# A minibinder against a bacterial XRE family transcriptional regulator

The binder covers a loop near the N terminus of a bacterial XRE family transcriptional regulator, the helix that follows it, and small parts of a later helix and the C-terminal tail. This surface mixes prolines and small nonpolar side chains with polar and charged ones.

Target sequence: MTAEPEERAEAQSTERNHGPQPIAALLERHGLKPSQLVEASGEQLTHKMVARAVKGRELTANVRGKVLRALNAASGESYAERDLFTYTPRS

Starting binder, 90 residues: HHHLSKKQRAKRRKQLKRFLKVLKLFQKEAKPVEDYPDKEDKKDAYQNAITVAQMLYKSVDDDSPEFKKAKQKVVKFIKEQEKKLKALNQ

Structure prediction before any mutation:
Amino acid sequence: MTAEPEERAEAQSTERNHGPQPIAALLERHGLKPSQLVEASGEQLTHKMVARAVKGRELTANVRGKVLRALNAASGESYAERDLFTYTPRS
Amino acid sequence: HHHLSKKQRAKRRKQLKRFLKVLKLFQKEAKPVEDYPDKEDKKDAYQNAITVAQMLYKSVDDDSPEFKKAKQKVVKFIKEQEKKLKALNQ
């Protein structure tokens, strides 16, 4: 690995942190742990992806879709992306 | 006599621990918002934090003293965000 941790942290600090996210509260509402989303997913959703979703780190559209489908599968609900994330695509 | 089973008490403790962990996460993730350069981005983030914390408040239907205290901490967080939002609008 040629990139130093401080340089990666600084690059990540320029990435938007969107603050508290609805998905964190929805997991509590349904009594779901992040691992249950990973287990419910058939799309190789990882614990890191769910942790990023909960922490408000900006996710790609593809990863947001995986998280959404996993939550709907685990909860039995029909949420849309903007029900989970505050930063849905603006452009 | 209202007497919770051993299993019910353990479930309540786990639920409370997760609830407080989520609140601590919200508190942590709200701090970088204070340094945003764009005023409208700050306003949106404070409003979103308020909305999301209200969702957390409503996520548990438990009137125990422990959860009442935890919910009061959520209300305190909401009021802090409301103050910051109000300060931006002045």

All structures and binding effects here are computed, and none is measured.

At the start, binder helix 1 lies against target P20, A24, E28, V54 and K55, while helix 2 runs from target R16 past P20 and P22 to R29. Each variant carries one binder edit and is compared with the parent, the best design so far. An edit is carried forward only when its variant becomes the parent.

## L56→K

Under L56→K, predicted affinity drops sharply. In the parent, L56 on helix 2 rests against target E28, but the lysine variant cannot be placed reliably. Although lysine could in principle pair with that glutamate, leucine's nonpolar packing probably matters more.

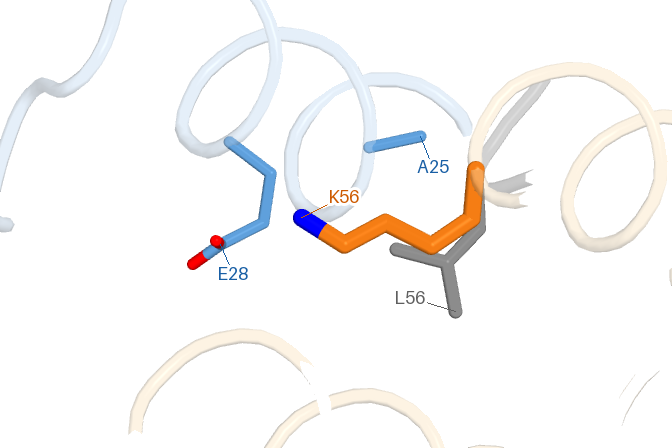
L56→K beside target A25 and E28, with the old side chain in gray, the new one in orange and target residues in blue. Only one of the repeated predictions is pictured each time, with dashes for its possible hydrogen bonds; some don't hold up in repeat predictions, and the text doesn't count them.

## V52→T

The predicted affinity with V52→T trails the parent's by a wide margin. V52 on helix 2 sits against target P20, Q21 and P22, and with threonine the binding mode is uncertain. The two side chains have nearly the same shape, which suggests that a hydroxyl is costly against these proline rings.

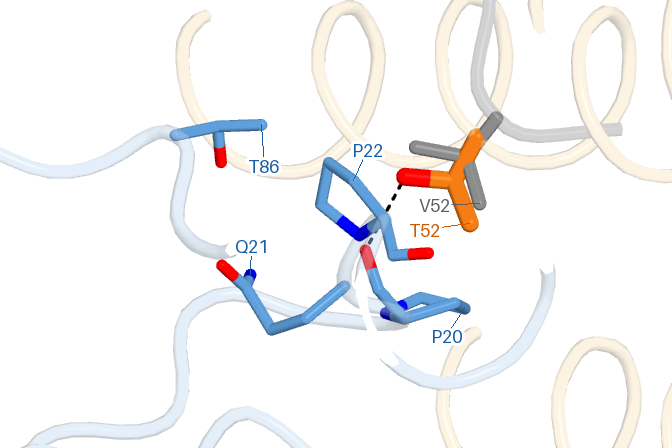
V52→T with target P20, Q21, P22 and T86.

## L25→V

The L25→V variant is predicted to perform far worse than the parent. L25 on helix 1 contacts target V54 and K55, whereas valine yields no dependable model of the complex. The shorter side chain may be unable to reach the target.

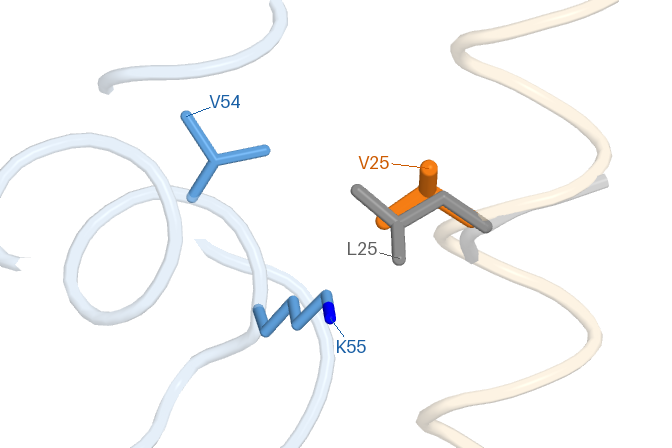
L25→V with target V54 and K55.

## L25→F

L25→F counts as a heavy loss for predicted binding. Replacing the leucine that meets target V54 and K55 again leaves the binder's placement in doubt. Phenylalanine is nonpolar too, so the likely difficulty is fitting its broad, rigid ring.

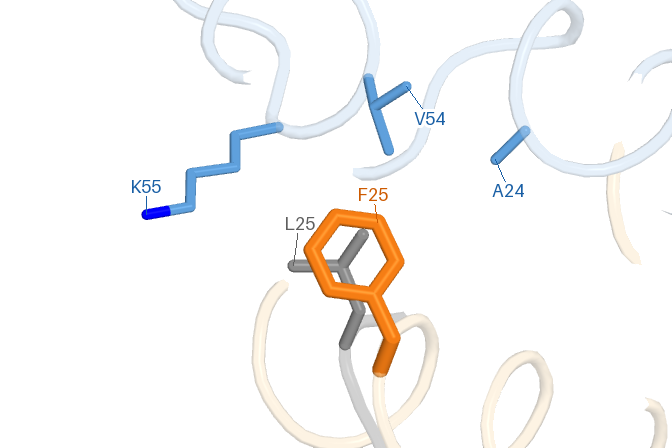
L25→F with target A24, V54 and K55.

## Y36→I

Under Y36→I, computed affinity hardly moves, and the parent stays. This binder loop position trades a hydrogen bond to the backbone of target N17 for packing against the same residue. Binder N48 and S59 gain hydrogen bonds to target T86 and E28, respectively, while binder R18 loses its salt bridge and S59 its packing. These changes may roughly cancel.

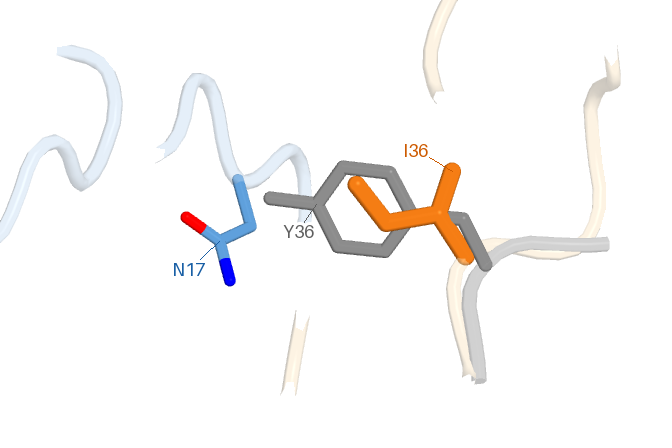
Y36→I beside target N17.

## R18→D

The modelled affinity with R18→D falls short of the parent's. R18 on helix 1 packs against target E28, forms a salt bridge with it and hydrogen-bonds to the backbone of target L32. Aspartate gives up these contacts and puts a negative charge near E28, which probably repels it.

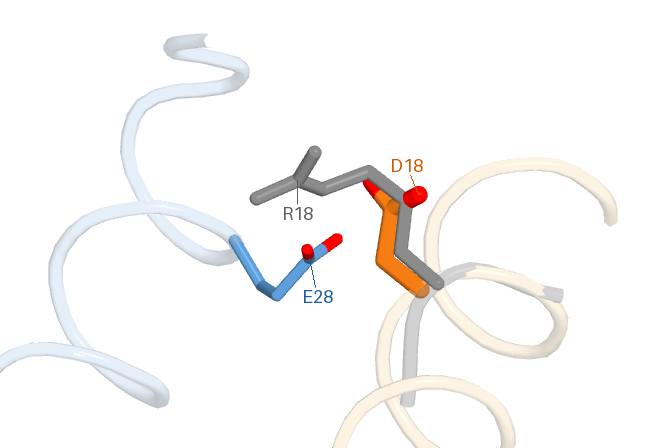
R18→D beside target E28.

## F19→Y

The F19→Y variant is expected to bind far less well than the parent. Either ring on helix 1 only grazes target E28, so the direct contacts do not explain the loss. Elsewhere, binder E29 gains packing against target P20, and binder K14 approaches target K33, a possibly unfavorable pairing of positive charges.

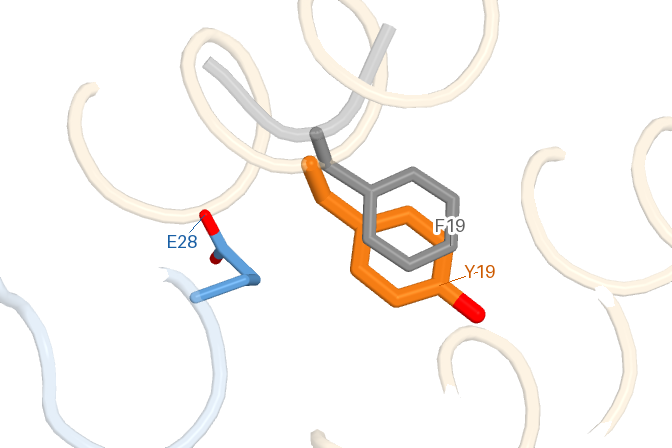
F19→Y with target E28.

## V22→N

V22→N is a major setback for predicted binding. V22 on helix 1 nestles against target A24 and E28, and with asparagine no clear binding arrangement emerges. A polar amide presumably makes a poor partner for the alanine methyl and the glutamate's carbon chain.

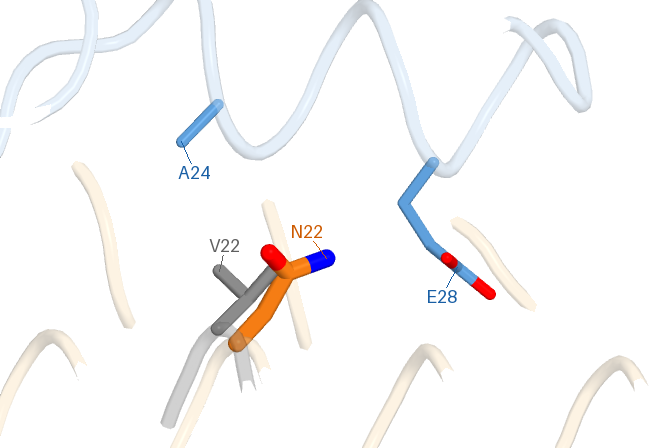
V22→N with target A24 and E28.

## F26→Y

Under F26→Y, predicted affinity rises, and this variant becomes the parent. F26 on helix 1 touches target P20 and A24; tyrosine keeps the P20 contact as the binder shifts. Binder K21 now packs against target E28 and takes over the salt bridge from binder R18, which gains a hydrogen bond to the backbone of target R29.

Binder L25 leaves target V54, and binder E29 loses its hydrogen bond to target N17. The benefit may come from this wider rearrangement more than from any contact of the added hydroxyl.

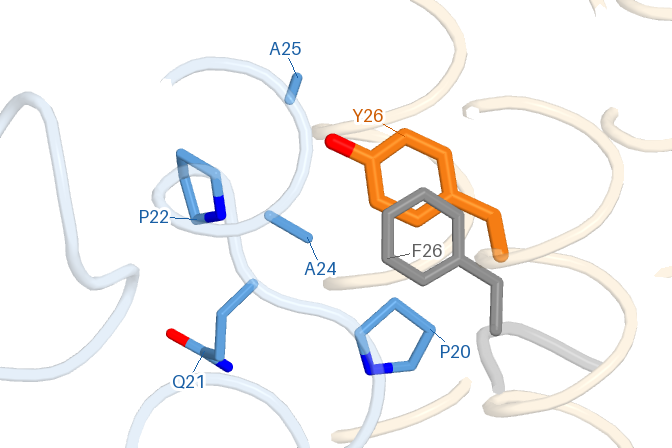
F26→Y with target P20, Q21, P22, A24 and A25.

## M55→V

The computed affinity with M55→V lies far below that of the new parent. M55 on helix 2 reaches target P22, while valine makes no consistent contact with the target. Methionine's long, flexible side chain seems to span a gap that valine cannot.

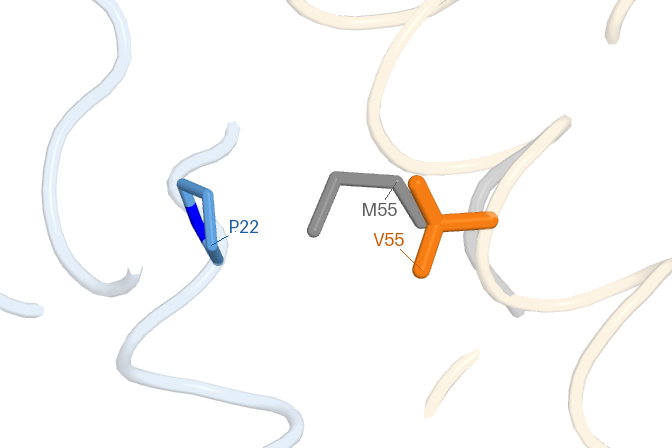
M55→V with target P22.

## D44→N

The D44→N variant performs worse than the parent in the predictions. D44 on helix 2 hydrogen-bonds to target H18, but asparagine merely brushes target R16. As the size is almost unchanged, the charged carboxylate appears to be the better partner for the histidine.

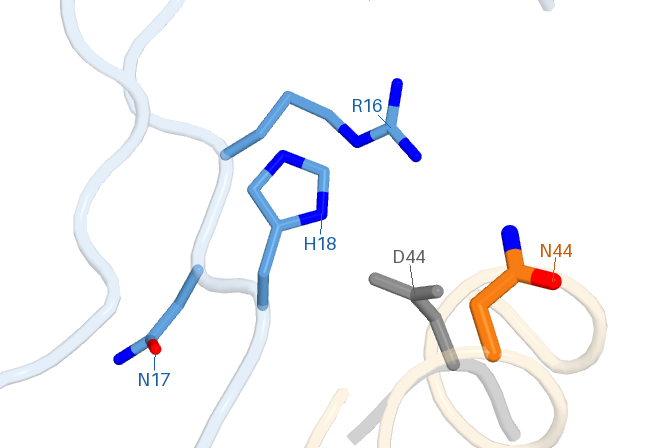
D44→N with target R16, N17 and H18.

## N48→L

N48→L comes at a large cost to predicted binding. N48 on helix 2 hydrogen-bonds to the backbone of target H18 and to target T86, against which it also packs. Leucine's side chain can make neither bond, which may be why the variant has no well-defined position on the target.

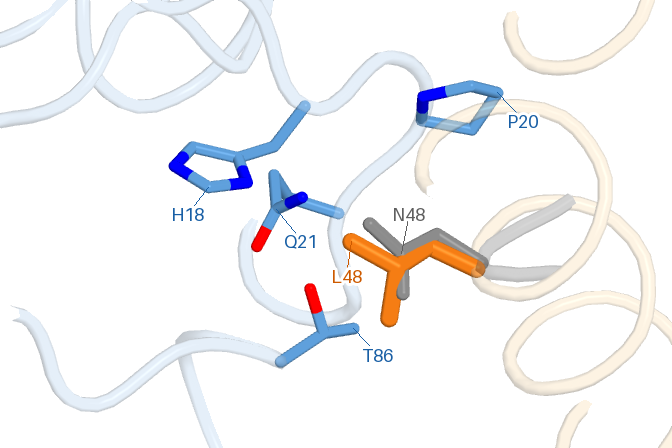
N48→L, overlaid on the parent's pose, with target H18, P20, Q21 and T86.

## K21→E

Under K21→E, modelled affinity falls steeply. The lysine's packing and salt bridge with target E28 disappear, and glutamate finds no lasting partner. Binder R18, D41 and D44 also lose polar contacts with target R29, R16 and H18, respectively. Reversing this charge on helix 1 seems to unsettle both helices.

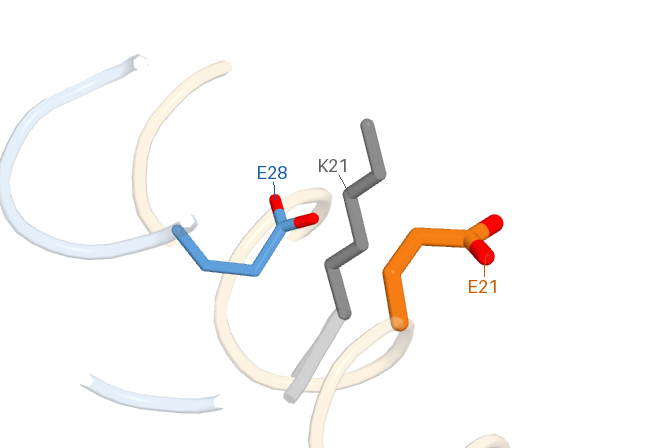
K21→E with target E28.

## N48→R

The affinity predicted for N48→R lags far behind the parent's. The binder sits differently: in place of asparagine's links to target H18 and T86, arginine packs against target R82 and D83. It forms a salt bridge with D83 and a hydrogen bond to the R82 backbone, but also approaches R82's positive charge. Together with N48→L, this suggests that the site suits a short polar side chain.

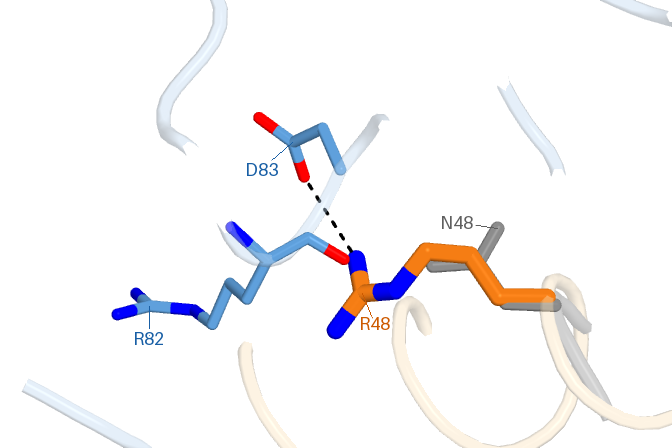
N48→R with target R82 and D83.

## L25→I

The L25→I variant is predicted to outperform the parent, and replaces it. Leucine, which in this parent touches target A24, gives way to an isoleucine against target E28. Binder Y36 gains a hydrogen bond to the backbone of target G19, while binder R18 and Y26 lose packing against target E28 and P20, respectively.

Isoleucine branches like valine but keeps leucine's volume, so intermediate size may be what matters. The comparison is imperfect, because the valine and phenylalanine variants lack F26→Y.

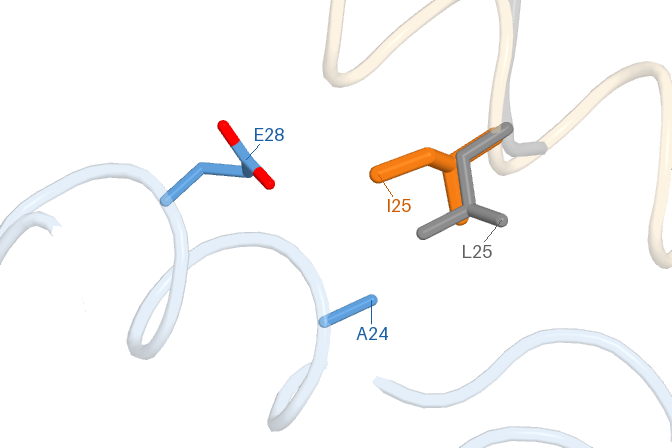
L25→I with target A24 and E28.

## E29→L

E29→L is a win for predicted binding and is carried into the new parent. Glutamate on helix 1 lies against target P20 and K55, whereas leucine meets P20 and V54. A nonpolar side chain plausibly suits this patch because it packs without having to strip water from a charge. Binder Y26 gains contacts with target P20 and A25. Binder R18 swaps a hydrogen bond to the target E28 backbone for packing against target R29, and binder I25 no longer touches E28.

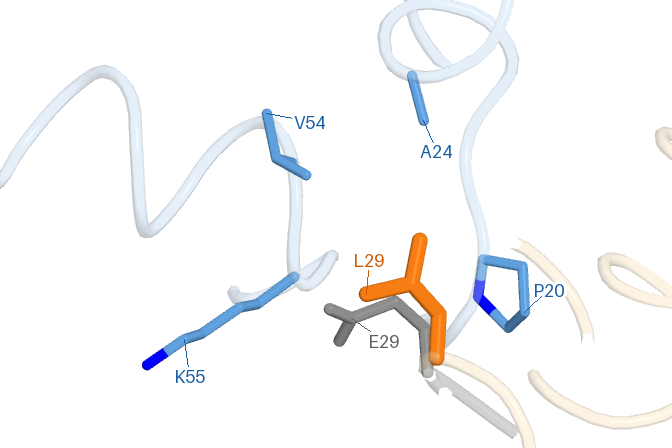
E29→L with target P20, A24, V54 and K55.

## A49→L

The expected affinity with A49→L is lower than the parent's. Both side chains on helix 2 touch target P20, but with leucine present, binder V52 loses its contact with that proline. The extra bulk may crowd V52 away, at a cost that new contacts with target R16, N17 and H18 do not repay.

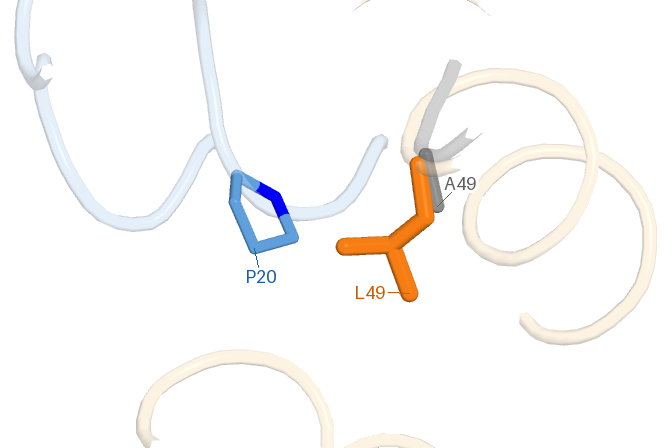
A49→L beside target P20.

## F26→Y + L25→I + E29→L

The best design combines these three edits. It is predicted to bind far better than the starting design, and its interface is modelled with confidence.

Final binder: HHHLSKKQRAKRRKQLKRFLKVLKIYQKLAKPVEDYPDKEDKKDAYQNAITVAQMLYKSVDDDSPEFKKAKQKVVKFIKEQEKKLKALNQ

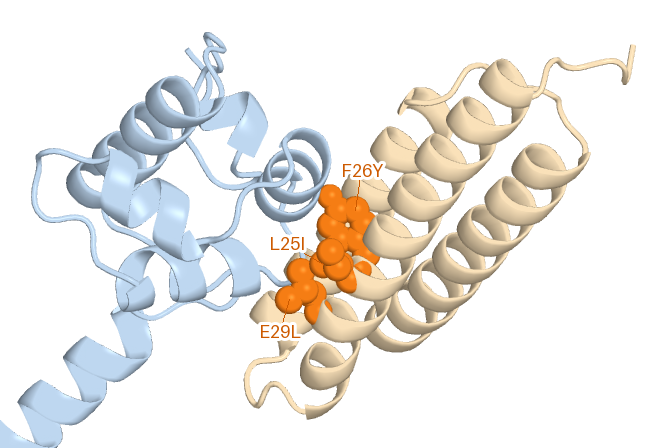
The final complex, with the target in pale blue, the binder in pale orange and the side chains that differ from the start as orange spheres.

## What the predictions favor

The predictions favor nonpolar packing around target P20, P22, A25 and V54, supplied by binder V22, Y26, L29, A49, V52 and M55. Size appears to matter: small at 49, long at 55 and intermediate at 25, although I25 has no steady target contact in the final model. At 26, tyrosine combines ring packing with a hydrogen bond to the backbone of target Q21 in that model.

Around this center, they favor complementary polar groups. Binder R18 and K21 put positive charge near target E28, and binder D38 and D41, neither tested by an edit, pair with target R16. Binder D44 hydrogen-bonds to target H18, and binder N48 bridges target H18 and T86.

The computed outcomes argue against acidic residues at binder 18 and 21, polar replacements at 22, 52 and 56, removing the charge at 44, larger side chains at 48 and 49, and, for unclear reasons, tyrosine at 19.